# Side-chain swaps in a nanobody against a GFA family protein

The target was a GFA family protein from Pseudomonadota.

Target sequence: MVMSEQESRIWYGSCHCGQVKFTVITVLDKVVQCNCSICSKKGVLHHRVKPEQFQLLQGQEALQLYQFDTKEAKHWFCRHCGIHPFSNPRAAPDMISINVCCLDDFELDMVKPEVIPFDGRNWEAAVAKLNQQLNF

Starting nanobody, numbered sequentially along its chain: QVQLQESGGGLVQPGGSLRLSCAASGDINSLPIMGWYRQSPGKQRELVATITNKGGIYHVYSVKGRFTISRENAKNAWYLQMNSLKPEDTGVYYCHAVEPEARESWGQGTQVTVSS

Modelled complex:
Amino acid sequence: MVMSEQESRIWYGSCHCGQVKFTVITVLDKVVQCNCSICSKKGVLHHRVKPEQFQLLQGQEALQLYQFDTKEAKHWFCRHCGIHPFSNPRAAPDMISINVCCLDDFELDMVKPEVIPFDGRNWEAAVAKLNQQLNF
Amino acid sequence: QVQLQESGGGLVQPGGSLRLSCAASGDINSLPIMGWYRQSPGKQRELVATITNKGGIYHVYSVKGRFTISRENAKNAWYLQMNSLKPEDTGVYYCHAVEPEARESWGQGTQVTVSS
């Protein structure tokens, strides 16, 4: 077996009430744990993907946008149940950051992704290192 | 619910080529994901390739550079061009679709055998 080969799969995700549904085609190998104010309150683990890896299947009308401060990051949440299933991150605004806890089959202890800490409280100093670690 | 039917499987020598076709019963422009899976003997069904209605294309690493997924909206069909076939590509190939409400549709499968 070649240890360097990992295969993508289709991951199905949803908010809690089920009105927002999406897919992500990815190898779920890395997650980012950001300590900034909104990520700390969400309790989120992020997995960044390109737009072509992501498909919103339903729930566009249930999604609401939240922005603050510089309004560069776009935080999407289901207005009915309050779950934040994904965002467009400030560090890569053309990408999608998936809340991996919204992936229906995700269990951290089974998937065992590399957990990359990100010091979002010192964003400008930390962002170059993060982008290098994610290989984007 | 869309109905799917594969065609184009068969027996081929290593290094050969096959082209699989998936015919869909409805308009494929409305399908978020169209794809191909395969099931090798004694293994679980695994993803091979996808194409999205936004034009995103993905091939799993083991077939990248050898297989090419494509679609033809006017014929409500998508295809898997399989080049440089290896014995480990042997299996039953299924076309697969994800509908807007996350419902999955599967074809019945077509056998591909790569044998020297």

All structures and binding effects here were computed, and only experiments could confirm them.

## 1. T52W

The swap T52W, in the binder's CDR2, made predicted affinity fall sharply. The threonine had rested against target Q55, whereas the tryptophan mutant could not be placed reliably on the target. A large indole ring was probably more than this site could accommodate, and the starting design remained the parent sequence.

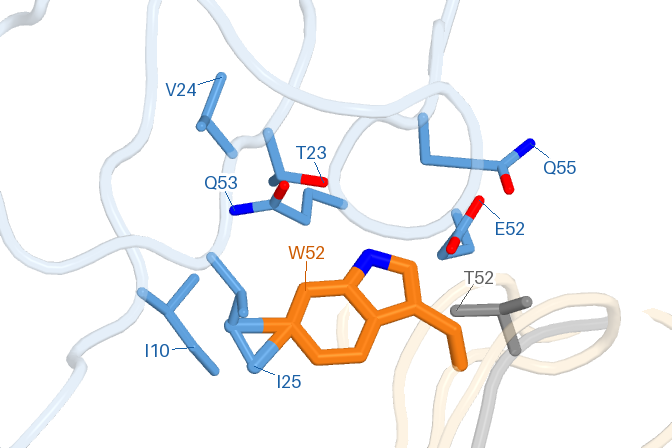
T52W, with the old side chain in gray, the new one in orange, and target residues including I25, E52 and Q55 in blue. Dashes in these pictures mark polar contacts in a single prediction; a bond that most other predictions lack is treated as absent in the text.

## 2. T50G + E101L

Together, T50G in CDR2 and E101L in CDR3 were expected to hurt binding severely. Binder T50 had packed against target I25, while binder E101 had only grazed target K21 and Q58. No dependable complex emerged for the mutant. Glycine removed a packing side chain and leucine removed a charge, but their effects could not be separated.

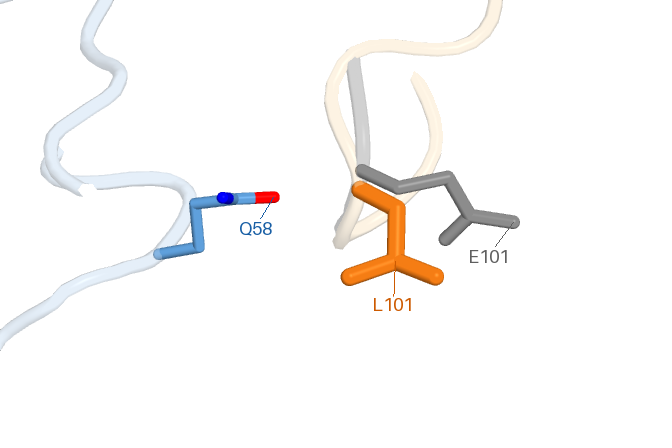
The E101L swap beside target Q58.

## 3. V98N + P100Y

Predicted affinity was far lower with the CDR3 pair V98N + P100Y. Binder V98 had lain against target Y12 and L57, and binder P100 had brushed target L57 and Q58. The mutant's binding geometry was uncertain. A polar amide may have suited that hydrophobic patch poorly, or replacing proline with a bulky tyrosine may have reshaped the loop.

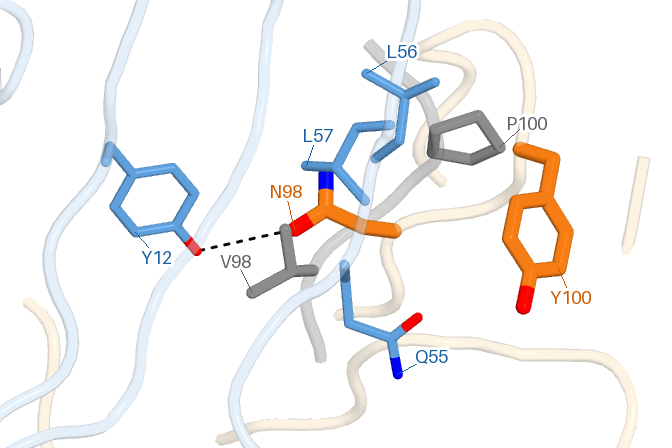
V98N + P100Y with target Y12, Q55, L56 and L57.

## 4. P32D + M34L

With P32D + M34L in CDR1, predicted affinity dropped steeply. Binder P32 had touched target L57 and made a backbone hydrogen bond to target Q55, while binder M34 had no persistent target contact. The mutant gave no trustworthy arrangement to inspect. Either a carboxylate beside leucine or altered packing within the nanobody could have been responsible.

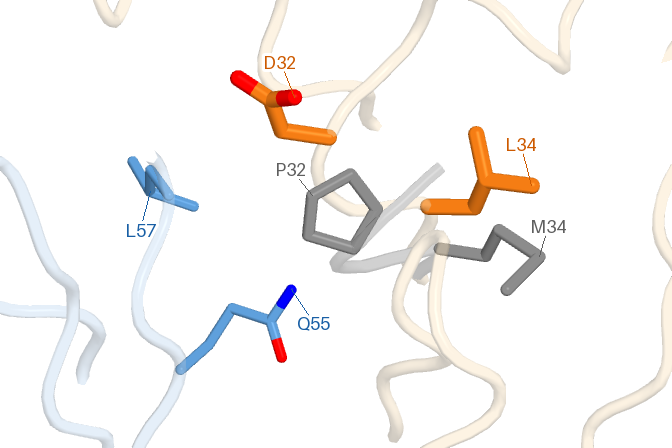
P32D + M34L with target Q55 and L57.

## 5. T52N

The CDR2 swap T52N raised predicted affinity. Where threonine had simply touched target Q55, asparagine formed a hydrogen bond to it. Binder I33 traded target I10 for Q55, while binder P32 lost its backbone hydrogen bond and binder K54 its contact with Q55. Amides can both donate and accept hydrogen bonds, and pairing two of them plausibly outweighed those losses. This mutant became the parent sequence.

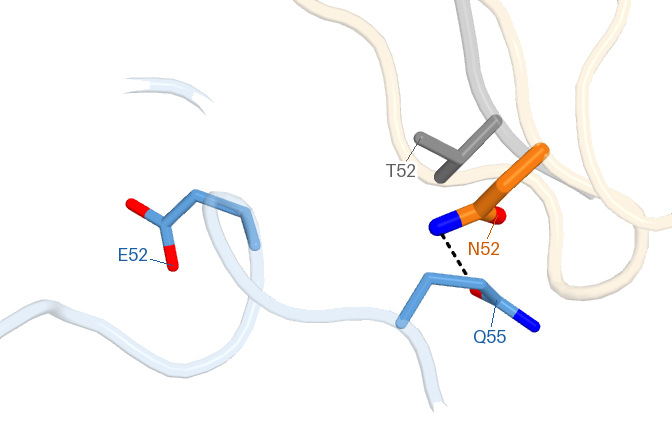
T52N beside target E52 and Q55.

## 6. T50S

Predicted affinity fell with T50S in CDR2. Threonine had packed against target I25, which serine scarcely reached, and a new contact between binder Y58 and target Q53 did not compensate. Serine kept the hydroxyl but lacked the methyl group, suggesting that this small nonpolar surface mattered.

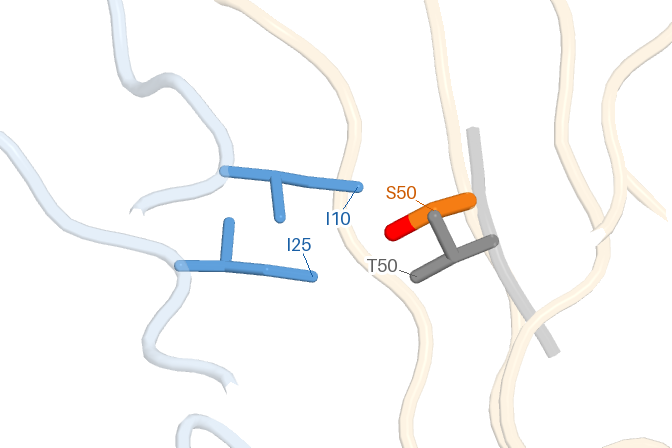
T50S with target I10 and I25.

## 7. P32V

In CDR1, P32V was expected to hurt binding. Valine met target Q55 and L57 just as proline had, but the neighbouring binder residue I33 lost its contact with Q55. Proline's ring restricts the backbone, so it may have helped to position the loop in a way valine did not.

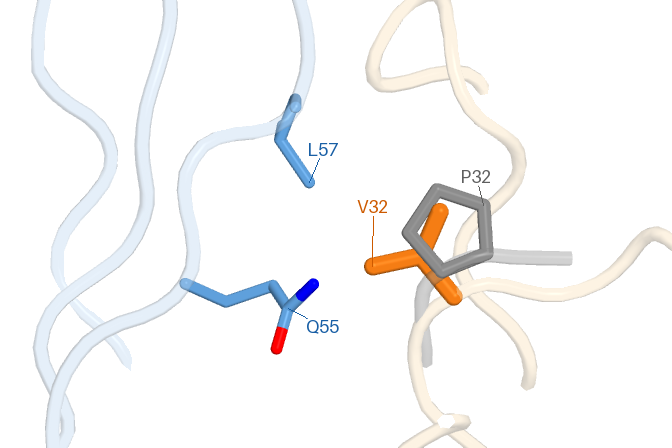
P32V beside target Q55 and L57.

## 8. I33Q

The CDR1 swap I33Q left predicted affinity about level. Isoleucine had leaned on target T23 and Q55, whereas glutamine hydrogen-bonded to T23. Binder N52 and Y58 gained packing against target Q55 and Q53, respectively, and binder L47 lost target I10. Gains and losses apparently cancelled, and the parent sequence kept isoleucine.

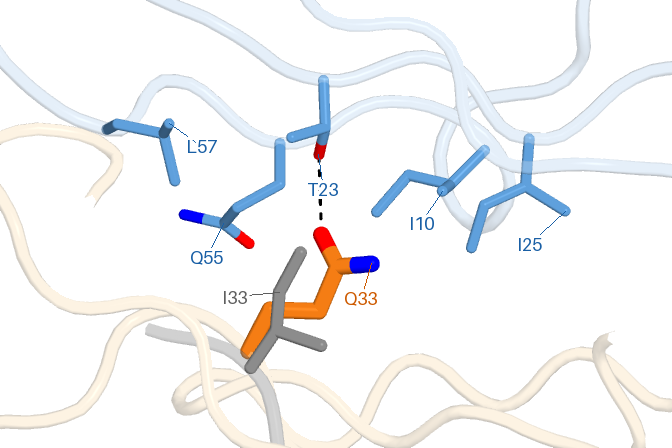
I33Q among target I10, T23, I25, Q55 and L57.

## 9. T50D

For T50D in CDR2, predicted affinity was much lower. The parent's threonine had sat against target I25, but the mutant had no reliably modelled position. Burying a carboxylate beside a hydrocarbon side chain means stripping away water with little in return, which was a likely cause.

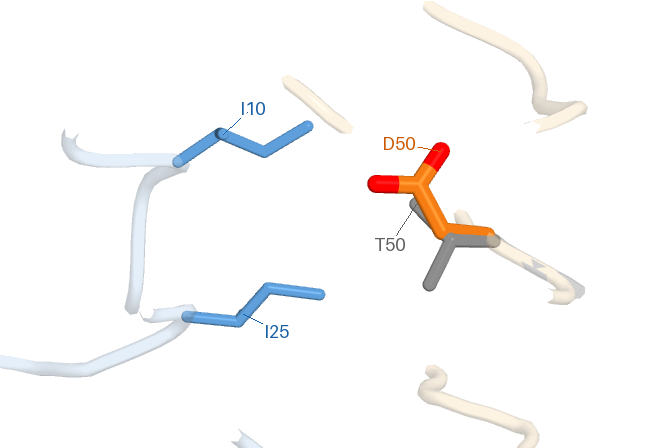
T50D laid onto the parent's pose, with target I10 and I25.

## 10. P100A

Predicted affinity hardly moved with P100A in CDR3. Proline had only skimmed target L57 and Q58, and alanine retained a faint contact with L57. The ring therefore seemed dispensable, pointing to V98N or the added tyrosine as the likelier trouble in mutant 3. The alanine was not carried forward.

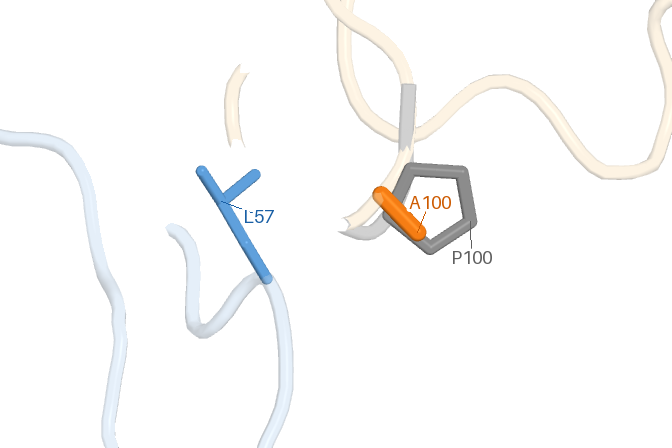
P100A near target L57.

## 11. P32I

The CDR1 mutant P32I had lower predicted affinity than the parent sequence. Isoleucine preserved proline's contacts with target Q55 and L57, yet binder L47 separated from target I10, and binder V98 from target Y12. The larger, branched side chain may have subtly changed how the nanobody sat, at a cost to packing elsewhere.

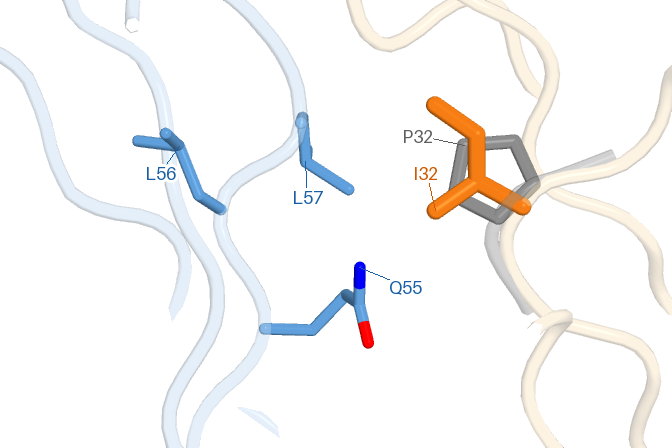
P32I with target Q55, L56 and L57.

## 12. P32N

At the same CDR1 position, P32N lowered predicted affinity. Asparagine kept proline's contact with target L57 but not with Q55. Binder I33 also lost Q55, although binder Y58 gained target Q53. Thinner packing around Q55 was a possible explanation, and the amide that had suited binder position 52 made no hydrogen bond to the target here.

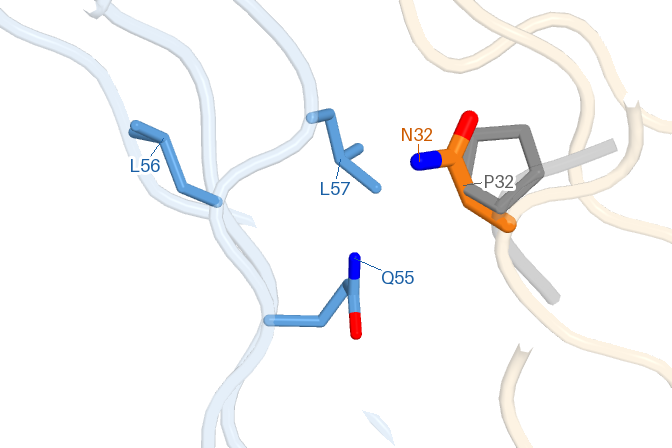
P32N alongside target Q55, L56 and L57.

## 13. T50L

T50L, in CDR2, was expected to hurt binding. Leucine met target I10 in place of I25, and the nanobody shifted. Binder I33 moved from target Q55 to L57, binder N52 hydrogen-bonded to the backbone of target E52, and binder K54 touched that glutamate. Meanwhile, binder P32 lost target L57 and binder L47 lost target R9. Taken with the serine and aspartate mutants, this suggested that position 50 needed threonine's compact shape as well as some nonpolar surface.

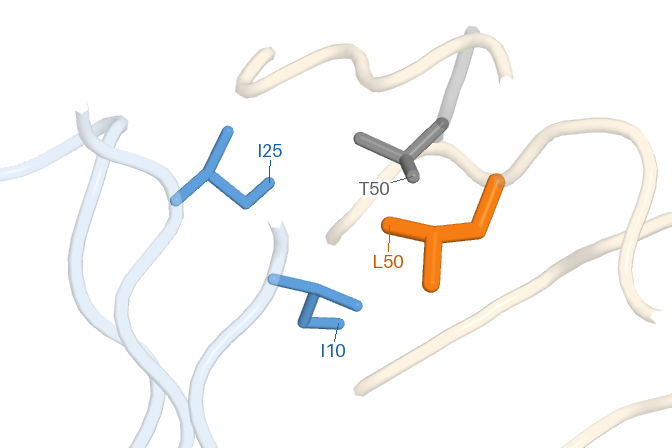
T50L with target I10 and I25.

## 14. E99D

Predicted affinity rose with E99D in CDR3. Glutamate had made no lasting target contact, and aspartate only brushed target L57, while binder L47 lost target R9 and I10. These contacts did not explain the gain, though a shorter side chain of the same charge might have altered the loop's preferred shape. E99D joined T52N in the parent sequence.

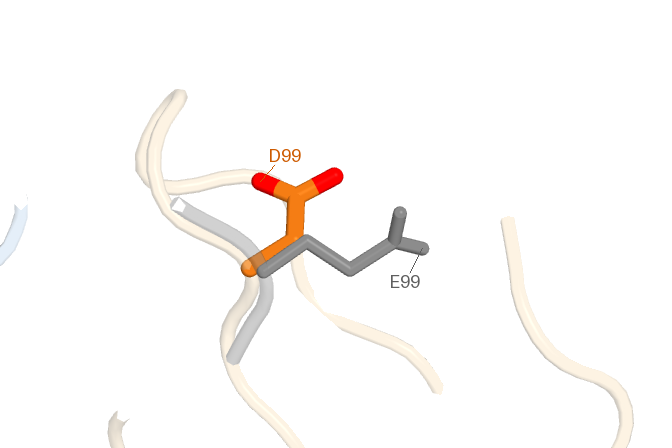
The E99D swap, with no target residue near enough to be drawn.

## 15. P32K + G56T

Combining P32K in CDR1 with G56T in CDR2 was expected to help binding. Lysine kept proline's contact with target L57 but gave up Q55. Threonine reached target E52, where glycine had made no consistent contact, and binder L47 regained target R9 and I10. Since every single swap at position 32 had lowered predicted affinity, G56T was a tempting explanation, but neither swap was tested alone. Both entered the parent sequence.

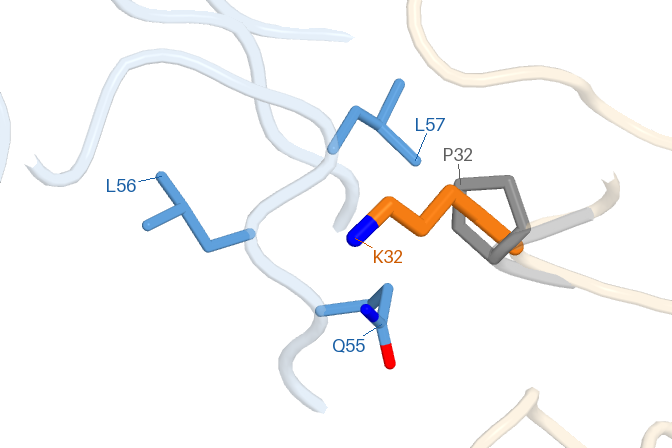
The P32K swap with target Q55, L56 and L57.

## 16. E104N

With E104N in CDR3, predicted affinity fell a long way. Glutamate had both hydrogen-bonded to target Y12 and packed against it, whereas the mutant yielded no convincing complex. Asparagine, shorter and uncharged, probably could not reproduce that interaction with the tyrosine, although the roles of length and charge remained unresolved.

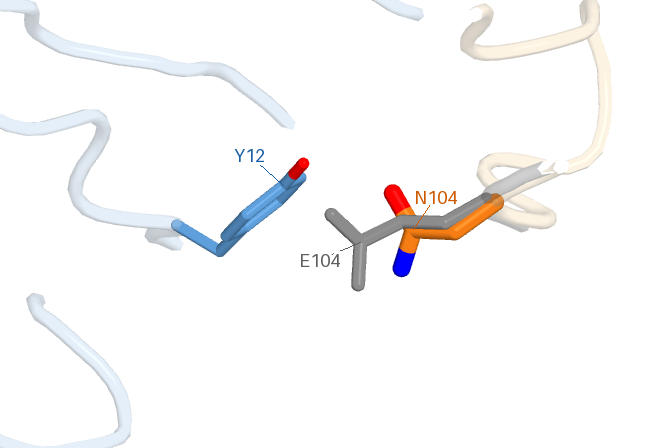
E104N laid onto the parent's pose, beside target Y12.

## 17. N52R

The CDR2 swap N52R gave far lower predicted affinity. Arginine touched target E52 and Q55 and hydrogen-bonded to the backbone of target F54, but asparagine's hydrogen bond to Q55 disappeared, and binder L47 lost target R9. Like tryptophan before it, arginine was probably too large for a site suited to a small polar residue, despite the new contacts it made.

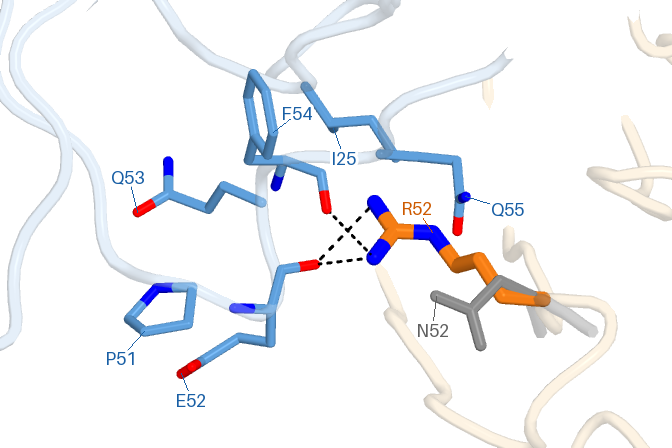
N52R among target residues including E52, F54 and Q55.

## The final design and what the predictions favored

The best design was mutant 15, carrying P32K + T52N + G56T + E99D. Its predicted affinity was far higher than that of the starting nanobody, and its interface was modelled with confidence.

Final sequence: QVQLQESGGGLVQPGGSLRLSCAASGDINSLKIMGWYRQSPGKQRELVATINNKGTIYHVYSVKGRFTISRENAKNAWYLQMNSLKPEDTGVYYCHAVDPEARESWGQGTQVTVSS

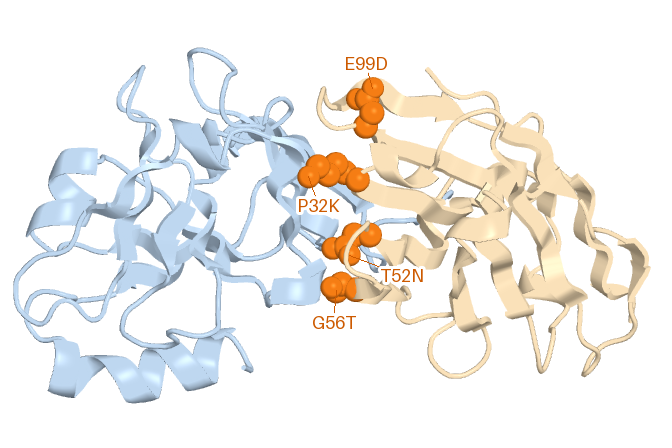
The whole final complex, with the target in pale blue, the binder in pale orange, and side chains that differ from the start as orange spheres.

The predictions favored compact side chains against the target's strands. In CDR2, that meant asparagine at 52 to hydrogen-bond with target Q55, and threonine at 50 to fit against target I25. In CDR3, they favored glutamate at 104 for target Y12, aspartate at 99 for unclear reasons, and probably a nonpolar residue at 98 for target Y12 and L57. Binder K32 and T56, contacting target L57 and E52, were supported only as a pair.

Binder Y58 and framework residues L47, V60, Y61 and S62 held the target stretch from E7 to I10, but were never varied. Binder positions 33 and 100 tolerated glutamine and alanine, respectively.

The predictions argued against bulky residues at binder position 52, against smaller, larger or acidic replacements for T50, against valine, isoleucine or asparagine at 32, and against trading the carboxylate of E104 for a shorter amide.